A binder for this site must cover nonpolar side chains while accommodating the charged ones beside them, which are costly to strip of water without a partner. The target is a Suppressor of fused-like domain-containing protein from Bacilli. However plausible they look, the structures and binding effects here are computed, not measured.

Target sequence: MALMQDNQQIAKHILENVGGQPKVIKYRDANEASAIDIFMAENKPQLGVTTCATIGLSESSIGLVLGTGKELRTEFIGVYGNNFTKFPNIVSSCAFNIMNDNFLCRPGTVYPNVIDEYYKDTEMKHVLLTSPFLWENLTNIETESKVITWLLLIPISESELEYLNDNGSDALESLFEEEQIDIFDINRKSML

Starting binder, a 63-residue miniprotein with two helices: DETDEDRYFSEEERARAARNRRRRDDSSDEALRQYGRRYRLERERWLRLAGLDPDDDDDDRFR

In silico complex, binder last:
């Protein structure tokens, strides 16, 4: 009961901030029998791209407890060019890292090698977790036991991961800002 | 049979969200500004919420 109420609040908050005609599709991890619902809104925030987001990932711990005693929990969100129809599979794989394998996460975390199963001829191989900077009003949800926030998933290349490891994620994202990379394009060229 | 969105949204909420396209009359004309100054603000906000130091990218418990 309480978890479904949280997930309904999460879903409504996403829809309010993203808009459009929502779809929700369940993705399963066949090996673990785990499942995650993915919200999708076509042509949001602009024509030609789709926003997708998890609903229910915040049921899993990410190992962070706030000074209030509440747990910090996260949902994932991303935007992809409409032709990249398997990006939601990539998002669900990232979600299963937390749900099944107790991966931790914060802005700057990279989940390696999650793209290759779905897109083999791209320089983008990994997913960077970062702040949800595309949405001004996608604010935290505070429940009785949790604070729920979001992480934005961005494809990055092997050389970009190497740069991040050498210089830190803030340095990489500063370069992304300077170069104005197209984060919606899994086929974008690596900038490094 | 029933769609998964019916578990989360009423028909009224879906209709309202579809109409909200017209309220979002920003300068981009539905074009989204990608990386910009907001990423730093939101990154700092996230990290402070978690009690993490923005300057310790490689030092956290996530190694």
């Amino acid at each position: 009961m309480a978890l479904m109420q949280d997930n309904q609040q999460i879903a409504k908050h996403i829809l309010e901030n993203v808009g459009g005609q929502p779809k929700v599709i369940k993705y399963r991890d066949a090996n673990e029998a785990s499942a995650i619902d993915i919200f999708m809104a076509e042509n949001k925030p602009q024509l030609g791209v789709t926003t997708c987001a998890t609903i229910g990932l915040s049921e899993s711990s990410i190992g962070l407890v706030l000074g209030t005693g509440k747990e910090l929990r996260t949902e994932f969100i991303g935007v992809y060019g409409n032709n990249f129809t398997k990006f939601p599979n990539i998002v669900s794989s990232c979600a299963f890292n937390i749900m099944n394998d107790n991966f931790l996460c914060r802005p700057g975390t990279v989940y390696p090698n999650v793209i290759d199963e779905y897109y083999k001829d791209t320089e983008m191989k990994h997913v960077l977790l970062t702040s949800p900077f595309l949405w001004e009003n996608l604010t935290n949800i505070e429940t009785e036991s949790k604070v729920i926030t979001w992480l934005l998933l961005i494809p990055i290349s092997e050389s970009e991961l190497e740069y991040l490891n050498d210089n830190g994620s803030d340095a990489l994202e500063s370069l992304f800002e300077e170069e104005q990379i197209d984060i919606f394009d899994i086929n974008r060229k690596s900038m490094l | 049979d029933e769609t998964d969105e019916d578990r989360y949204f009423s028909e009224e909420e879906r209709a309202r969200a579809a109409r909200n396209r017209r309220r979002r009359d920003d300068s981009s004309d539905e074009a989204l500004r990608q990386y910009g100054r907001r990423y730093r603000l939101e990154r700092e906000r996230w990290l402070r919420l978690a009690g993490l130091d923005p300057d310790d990218d490689d030092d956290d418990r996530f190694r």

Each mutant is built from the incumbent, the best design so far. Mutations are in the binder; the partners they contact belong to the target.

## Mutant 1

In D4L+Y39R+D57P+D59W, binder Tyr39 starts against target Phe133, Glu173 and Glu177, and Asp57 pairs with target Arg106. Predicted binding after these mutations is stronger, making this the incumbent. Pro57 loses contact, but Arg39 forms salt bridges with target Asp170 and Glu177, Leu4 meets Val24 and Lys26, and the Trp59 backbone hydrogen-bonds to Arg106. Charge pairing and added packing may both contribute.

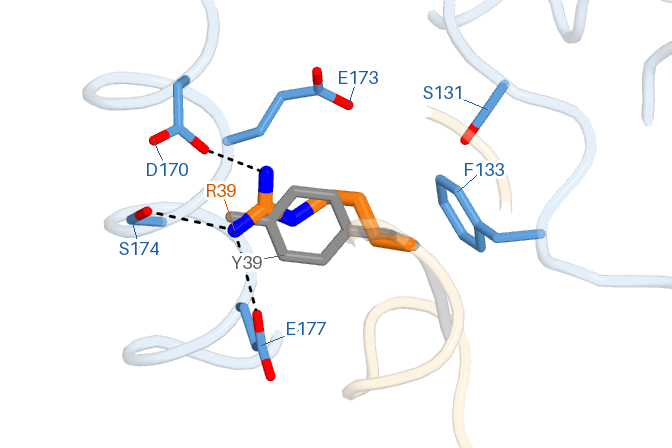
Y39R near target Asp170 and Glu177, with the old side chain gray, the new orange and target residues blue. The close-ups each come from a single predicted structure, whose polar contacts are dashed; the text goes by what most predictions agree on, which may be fewer bonds.

## Mutant 2

E2D+Y8P+F9P replaces two rings that cover target Ala11, Leu15, Val24 and Phe39. If the binder undergoes these mutations, its complex is expected to form less readily. Neither proline holds a contact, and the binder shifts, probably reflecting lost aromatic surface and a constrained backbone.

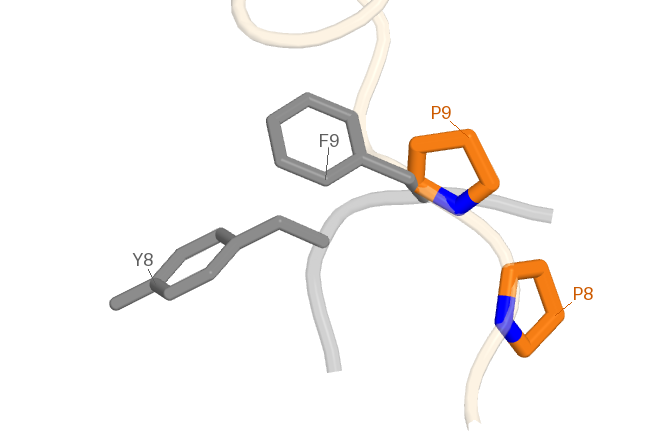
Y8P+F9P, with the old binder overlaid on the new pose and no target residue near enough to draw.

## Mutant 3

F9I+Y35G+R39K+L49R alters four contacting residues, including binder Tyr35, nestled among target Phe133, Phe176 and Ile183. The result is predicted to be a far looser binder than the incumbent. No reliable bound arrangement emerges, so contacts cannot explain it, though glycine could both vacate that pocket and destabilize the helix.

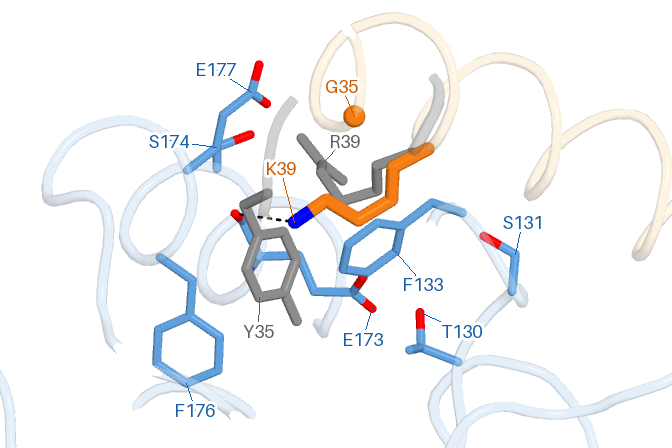
Y35G+R39K near target Phe133, Glu173 and Phe176.

## Mutant 4

Before Y8S+E13Y+D26H+R38H, binder Tyr8 hydrogen-bonds to target Asp37, Glu13 pairs with Lys12, and Arg38 touches Glu136. It would seem that these mutations leave predicted affinity far lower. The binder shifts, Ser8 disengages, His38 only grazes target Phe133, and Tyr13 meets Leu192. The first helix appears to lose its anchorage.

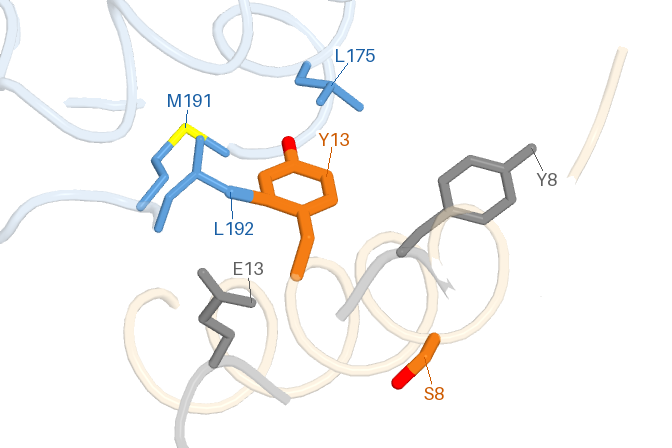
Y8S+E13Y, with the old binder overlaid on the new pose, near target Leu175, Met191 and Leu192.

## Mutant 5

R24S+S28V+Y35W+R39Y changes two residues without steady contacts, the pocket tyrosine and the salt-bridging arginine. Modelled binding afterward is stronger, and all four mutations carry forward. Binder Trp35 occupies the pocket and keeps a hydrogen bond to target Glu173, Val28 reaches Pro45 and Phe184, and Tyr39 hydrogen-bonds to Asp170. Extra nonpolar burial plausibly outweighs the lost salt bridges.

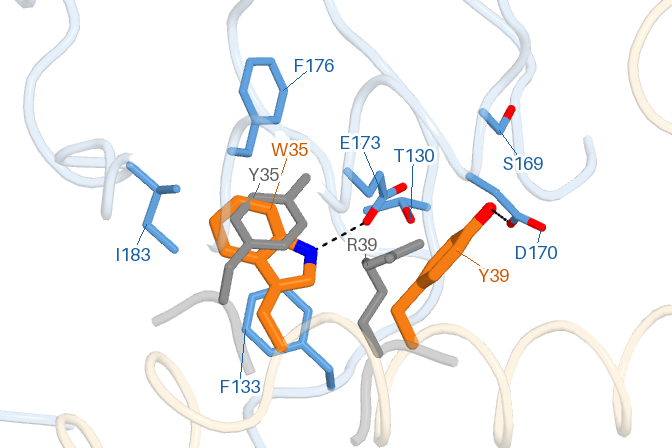
Y35W+R39Y among target Phe133, Asp170, Glu173 and Ile183.

## Mutant 6

In F9P+Q34N+L49A+F62R, binder Phe9 starts against target Ala11, Lys12 and Leu15, Leu49 against Leu66 and Leu72, and Phe62 against Leu104 and Arg106. With these mutations, the complex is expected to form far less readily. Pro9 keeps only part of its patch, while Ala49 and Arg62 merely brush the target. Thinning three hydrophobic contacts together is the likely cost.

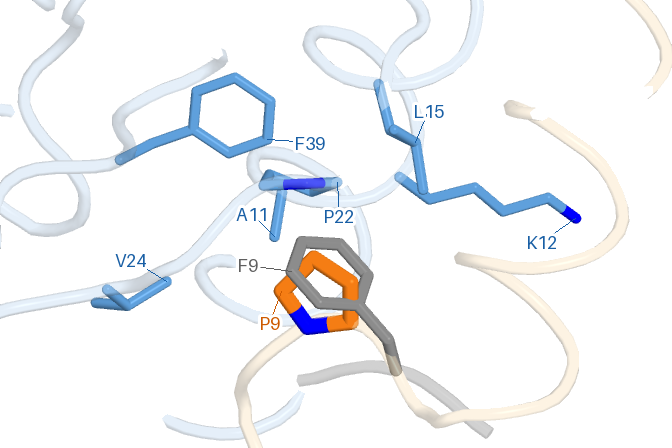
F9P beside target Leu15, Pro22 and Phe39.

## Mutant 7

Next is E5A+R21S+E42K. Binder Glu5 hydrogen-bonds to the target's Val24 backbone, Arg21 has no steady partner, and Glu42 grazes Ser131. The result is a tighter predicted binder than the incumbent, and replaces it. Ala5 loses that bond, but Lys42 hydrogen-bonds to the target backbone at Trp135 and Glu136, and Ser21 to Gly20 and Lys44. Lysine can donate to backbone carbonyls where glutamate cannot, which may explain part of the gain.

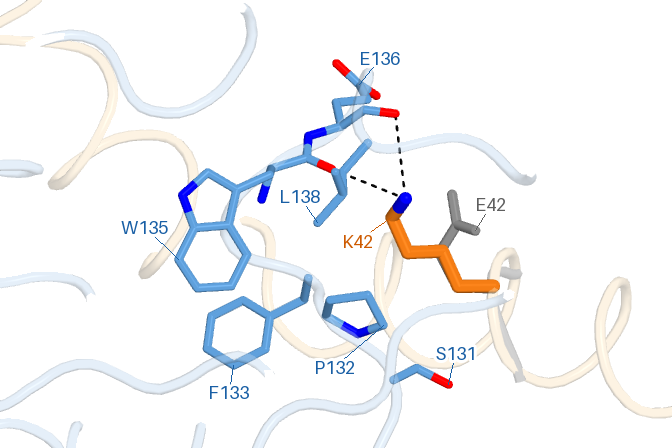
E42K beside target Phe133, Trp135 and Glu136.

## Mutant 8

Before E30D+R38Y+W59R+D60P, binder Arg38 pairs with target Glu136, Trp59 rests on Pro107 and Ser169, and Asp60 hydrogen-bonds to Ser169. The mutations seem to leave computed affinity far lower. Tyr38 retains only target Phe133, Arg59 skims Arg106, and Pro60 disengages, suggesting losses in both helix and tail.

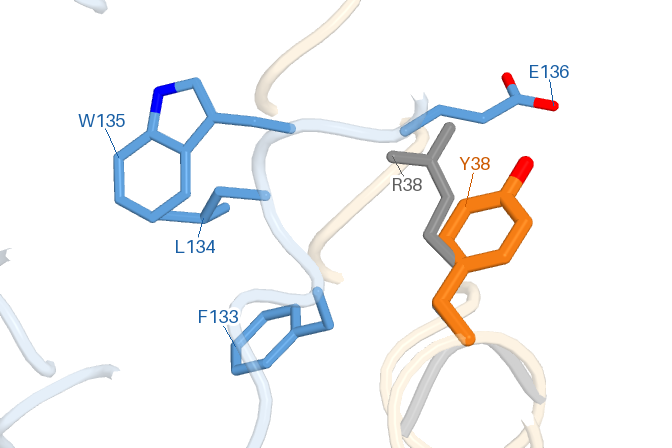
R38Y near target Phe133 and Glu136.

## Mutant 9

A17P+V28L+A31E+L49M changes residues touching target Leu15, Pro45, Leu134 and Leu66, respectively. Predicted binding afterward is weaker. Leu28 adds target Phe184, but Pro17 loses Leu15 and Met49 loses Leu66. Proline may also distort the helix, and binder Glu31 puts a charge against nonpolar Leu134.

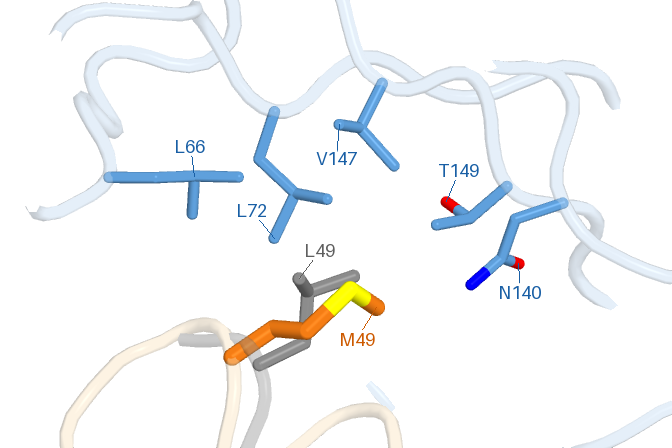
L49M near target Leu66, Leu72 and Val147.

## Mutant 10

R33K+R38K+W59A changes the binder's peripheral Arg33, the arginine holding target Phe133 and Glu136, and the ring on target Pro107. If the binder undergoes these mutations, its complex is predicted to form less readily. Lys38 preserves the salt bridge but not the hydrogen bond to the Phe133 backbone, and Ala59 leaves Pro107. Either loss could matter.

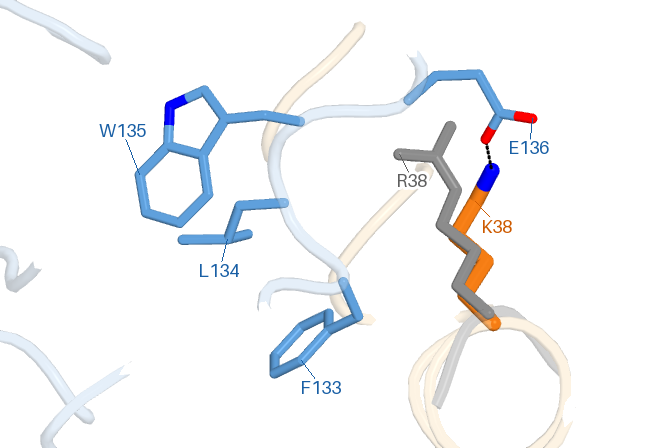
R38K beside target Phe133 and Glu136.

## Mutant 11

L4A+A18I+W35V+R38V replaces the leucine lying along target Val24 to Lys26, a peripheral alanine, the pocket tryptophan and the partner of target Glu136. The modelled result is a far looser binder than the incumbent. Ala4 keeps only target Val24, Val35 keeps only Phe133, and Val38 cannot form a salt bridge. The underfilled pocket is a likely contributor.

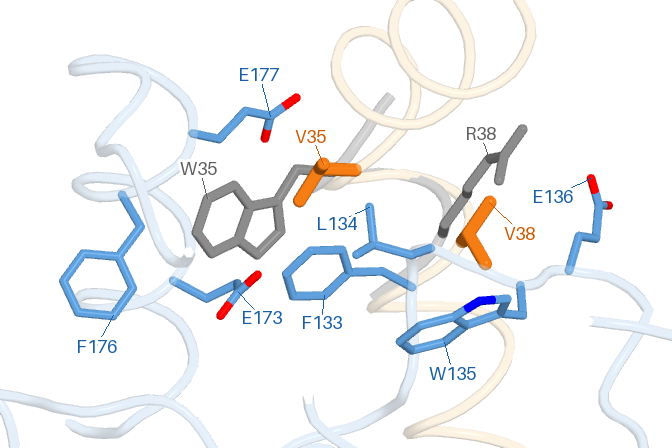
W35V+R38V near target Phe133, Glu136 and Phe176.

## Mutant 12

R38V+R43Y+W59Y replaces arginines paired with target Glu136 and Asp170, plus the tryptophan on Pro107. It would seem to leave predicted affinity far lower. Binder Tyr43 reaches target Pro107 and Tyr59 meets Arg106, but this packing apparently cannot make up for two lost salt bridges and the tail's lost hydrogen bonds to Ser169.

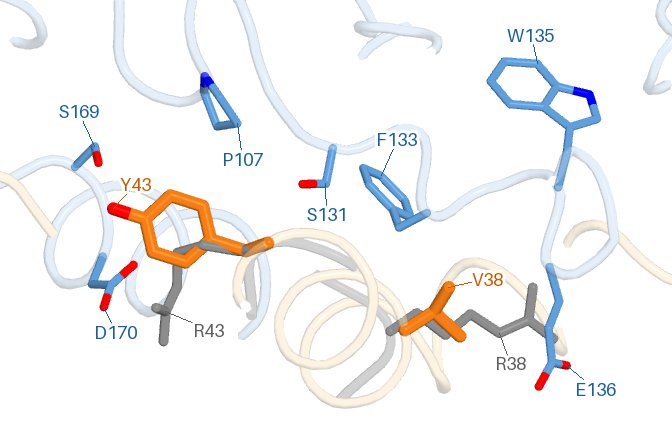
R38V+R43Y near target Pro107, Glu136 and Asp170.

## Mutant 13

L4Y+L32V+R38V+Y39N changes residues touching target Ile25, Phe133, Glu136 and Asp170, respectively. Computed binding afterward is weaker. Binder Asn39 hydrogen-bonds to target Thr130, Ser131 and Glu173, but Val32 makes only glancing contact and Val38 again lacks the salt bridge. The new bonds probably do not repay those losses.

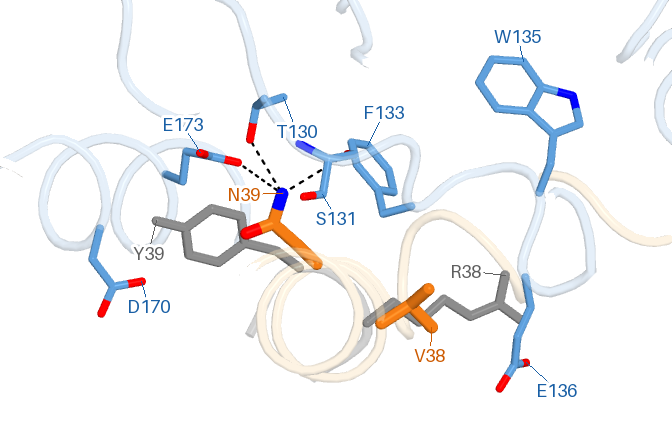
R38V+Y39N near target Thr130, Glu136 and Glu173.

## Mutant 14

In R37Y+Y39R+K42N+W46S, binder Arg37 and Lys42 start at target Glu136, Tyr39 at Asp170, and Trp46 among Leu64, Leu72 and Pro107. With these mutations, the complex is expected to form less readily. Arg39 gains salt bridges, but Tyr37 disengages, and Asn42 and Ser46 offer only hydrogen bonds, to target Ser131 and Asn140. Binder Leu49 also loses its packing, so reduced hydrophobic burial is a plausible cause.

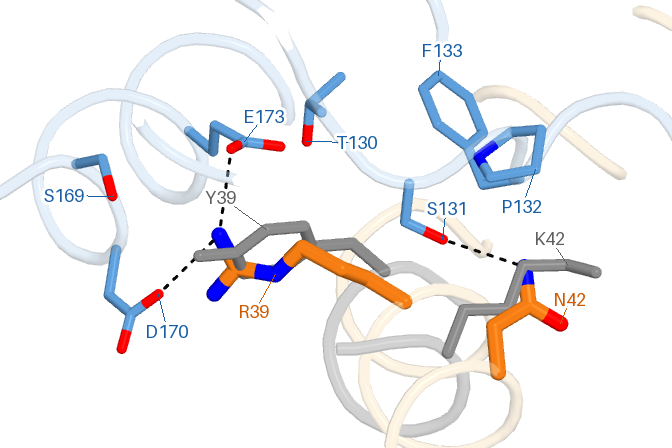
Y39R+K42N near target Ser131, Asp170 and Glu173.

## Mutant 15

L4D+Q34S+Y39R+R40V changes the leucine along target Val24 to Lys26, the tyrosine on Asp170, and two marginal contacts. The result is a far looser predicted binder than the incumbent. Arg39 pairs with target Asp170 and Glu173, while Asp4 makes only a backbone hydrogen bond to Val24. Lost leucine packing may contribute, but the contacts do not explain so large a drop.

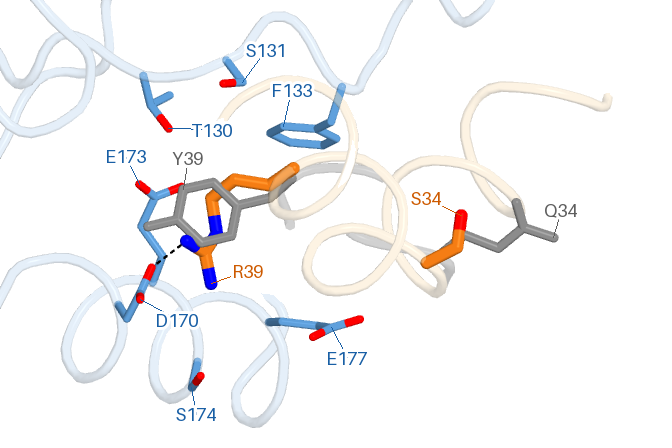
Q34S+Y39R near target Asp170, Glu173 and Glu177.

## The design and its lessons

Mutant 7 is the best overall, with predicted binding far stronger than the starting binder's. It carries D4L+E5A+R21S+R24S+S28V+Y35W+E42K+D57P+D59W, with position 39 back at tyrosine.

Final sequence: DETLADRYFSEEERARAARNSRRSDDSVDEALRQWGRRYRLKRERWLRLAGLDPDDPDWDRFR

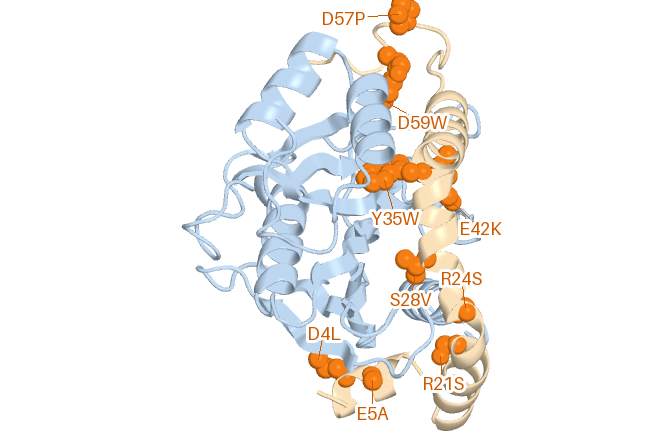
The final complex, with the target pale blue, the binder pale orange and side chains changed from the start as orange spheres.

No mutation is tested alone, so individual preferences are inferences. The predictions favor large hydrophobic anchors spread along the binder: Trp35 among target Phe133, Phe176 and Ile183; Trp46 and Leu49 around target Leu72; and Leu4, Tyr8 and Phe9 over the patch around target Ala11 and Val24. Binder Val28, Trp59 and Phe62 extend this packing.

Between the anchors, they favor positive hydrogen-bond donors: Arg38 and Lys42 at target Glu136 and the nearby backbone, and Arg43 at target Asp170. Small polar Ser21 and Asp60 supply further hydrogen bonds from the binder, and its position 39 accommodates tyrosine or arginine. The predictions disfavor mutants that shrink the anchors or make them polar, replace Arg38, or put proline at contacting positions 8, 9, 17 or 60.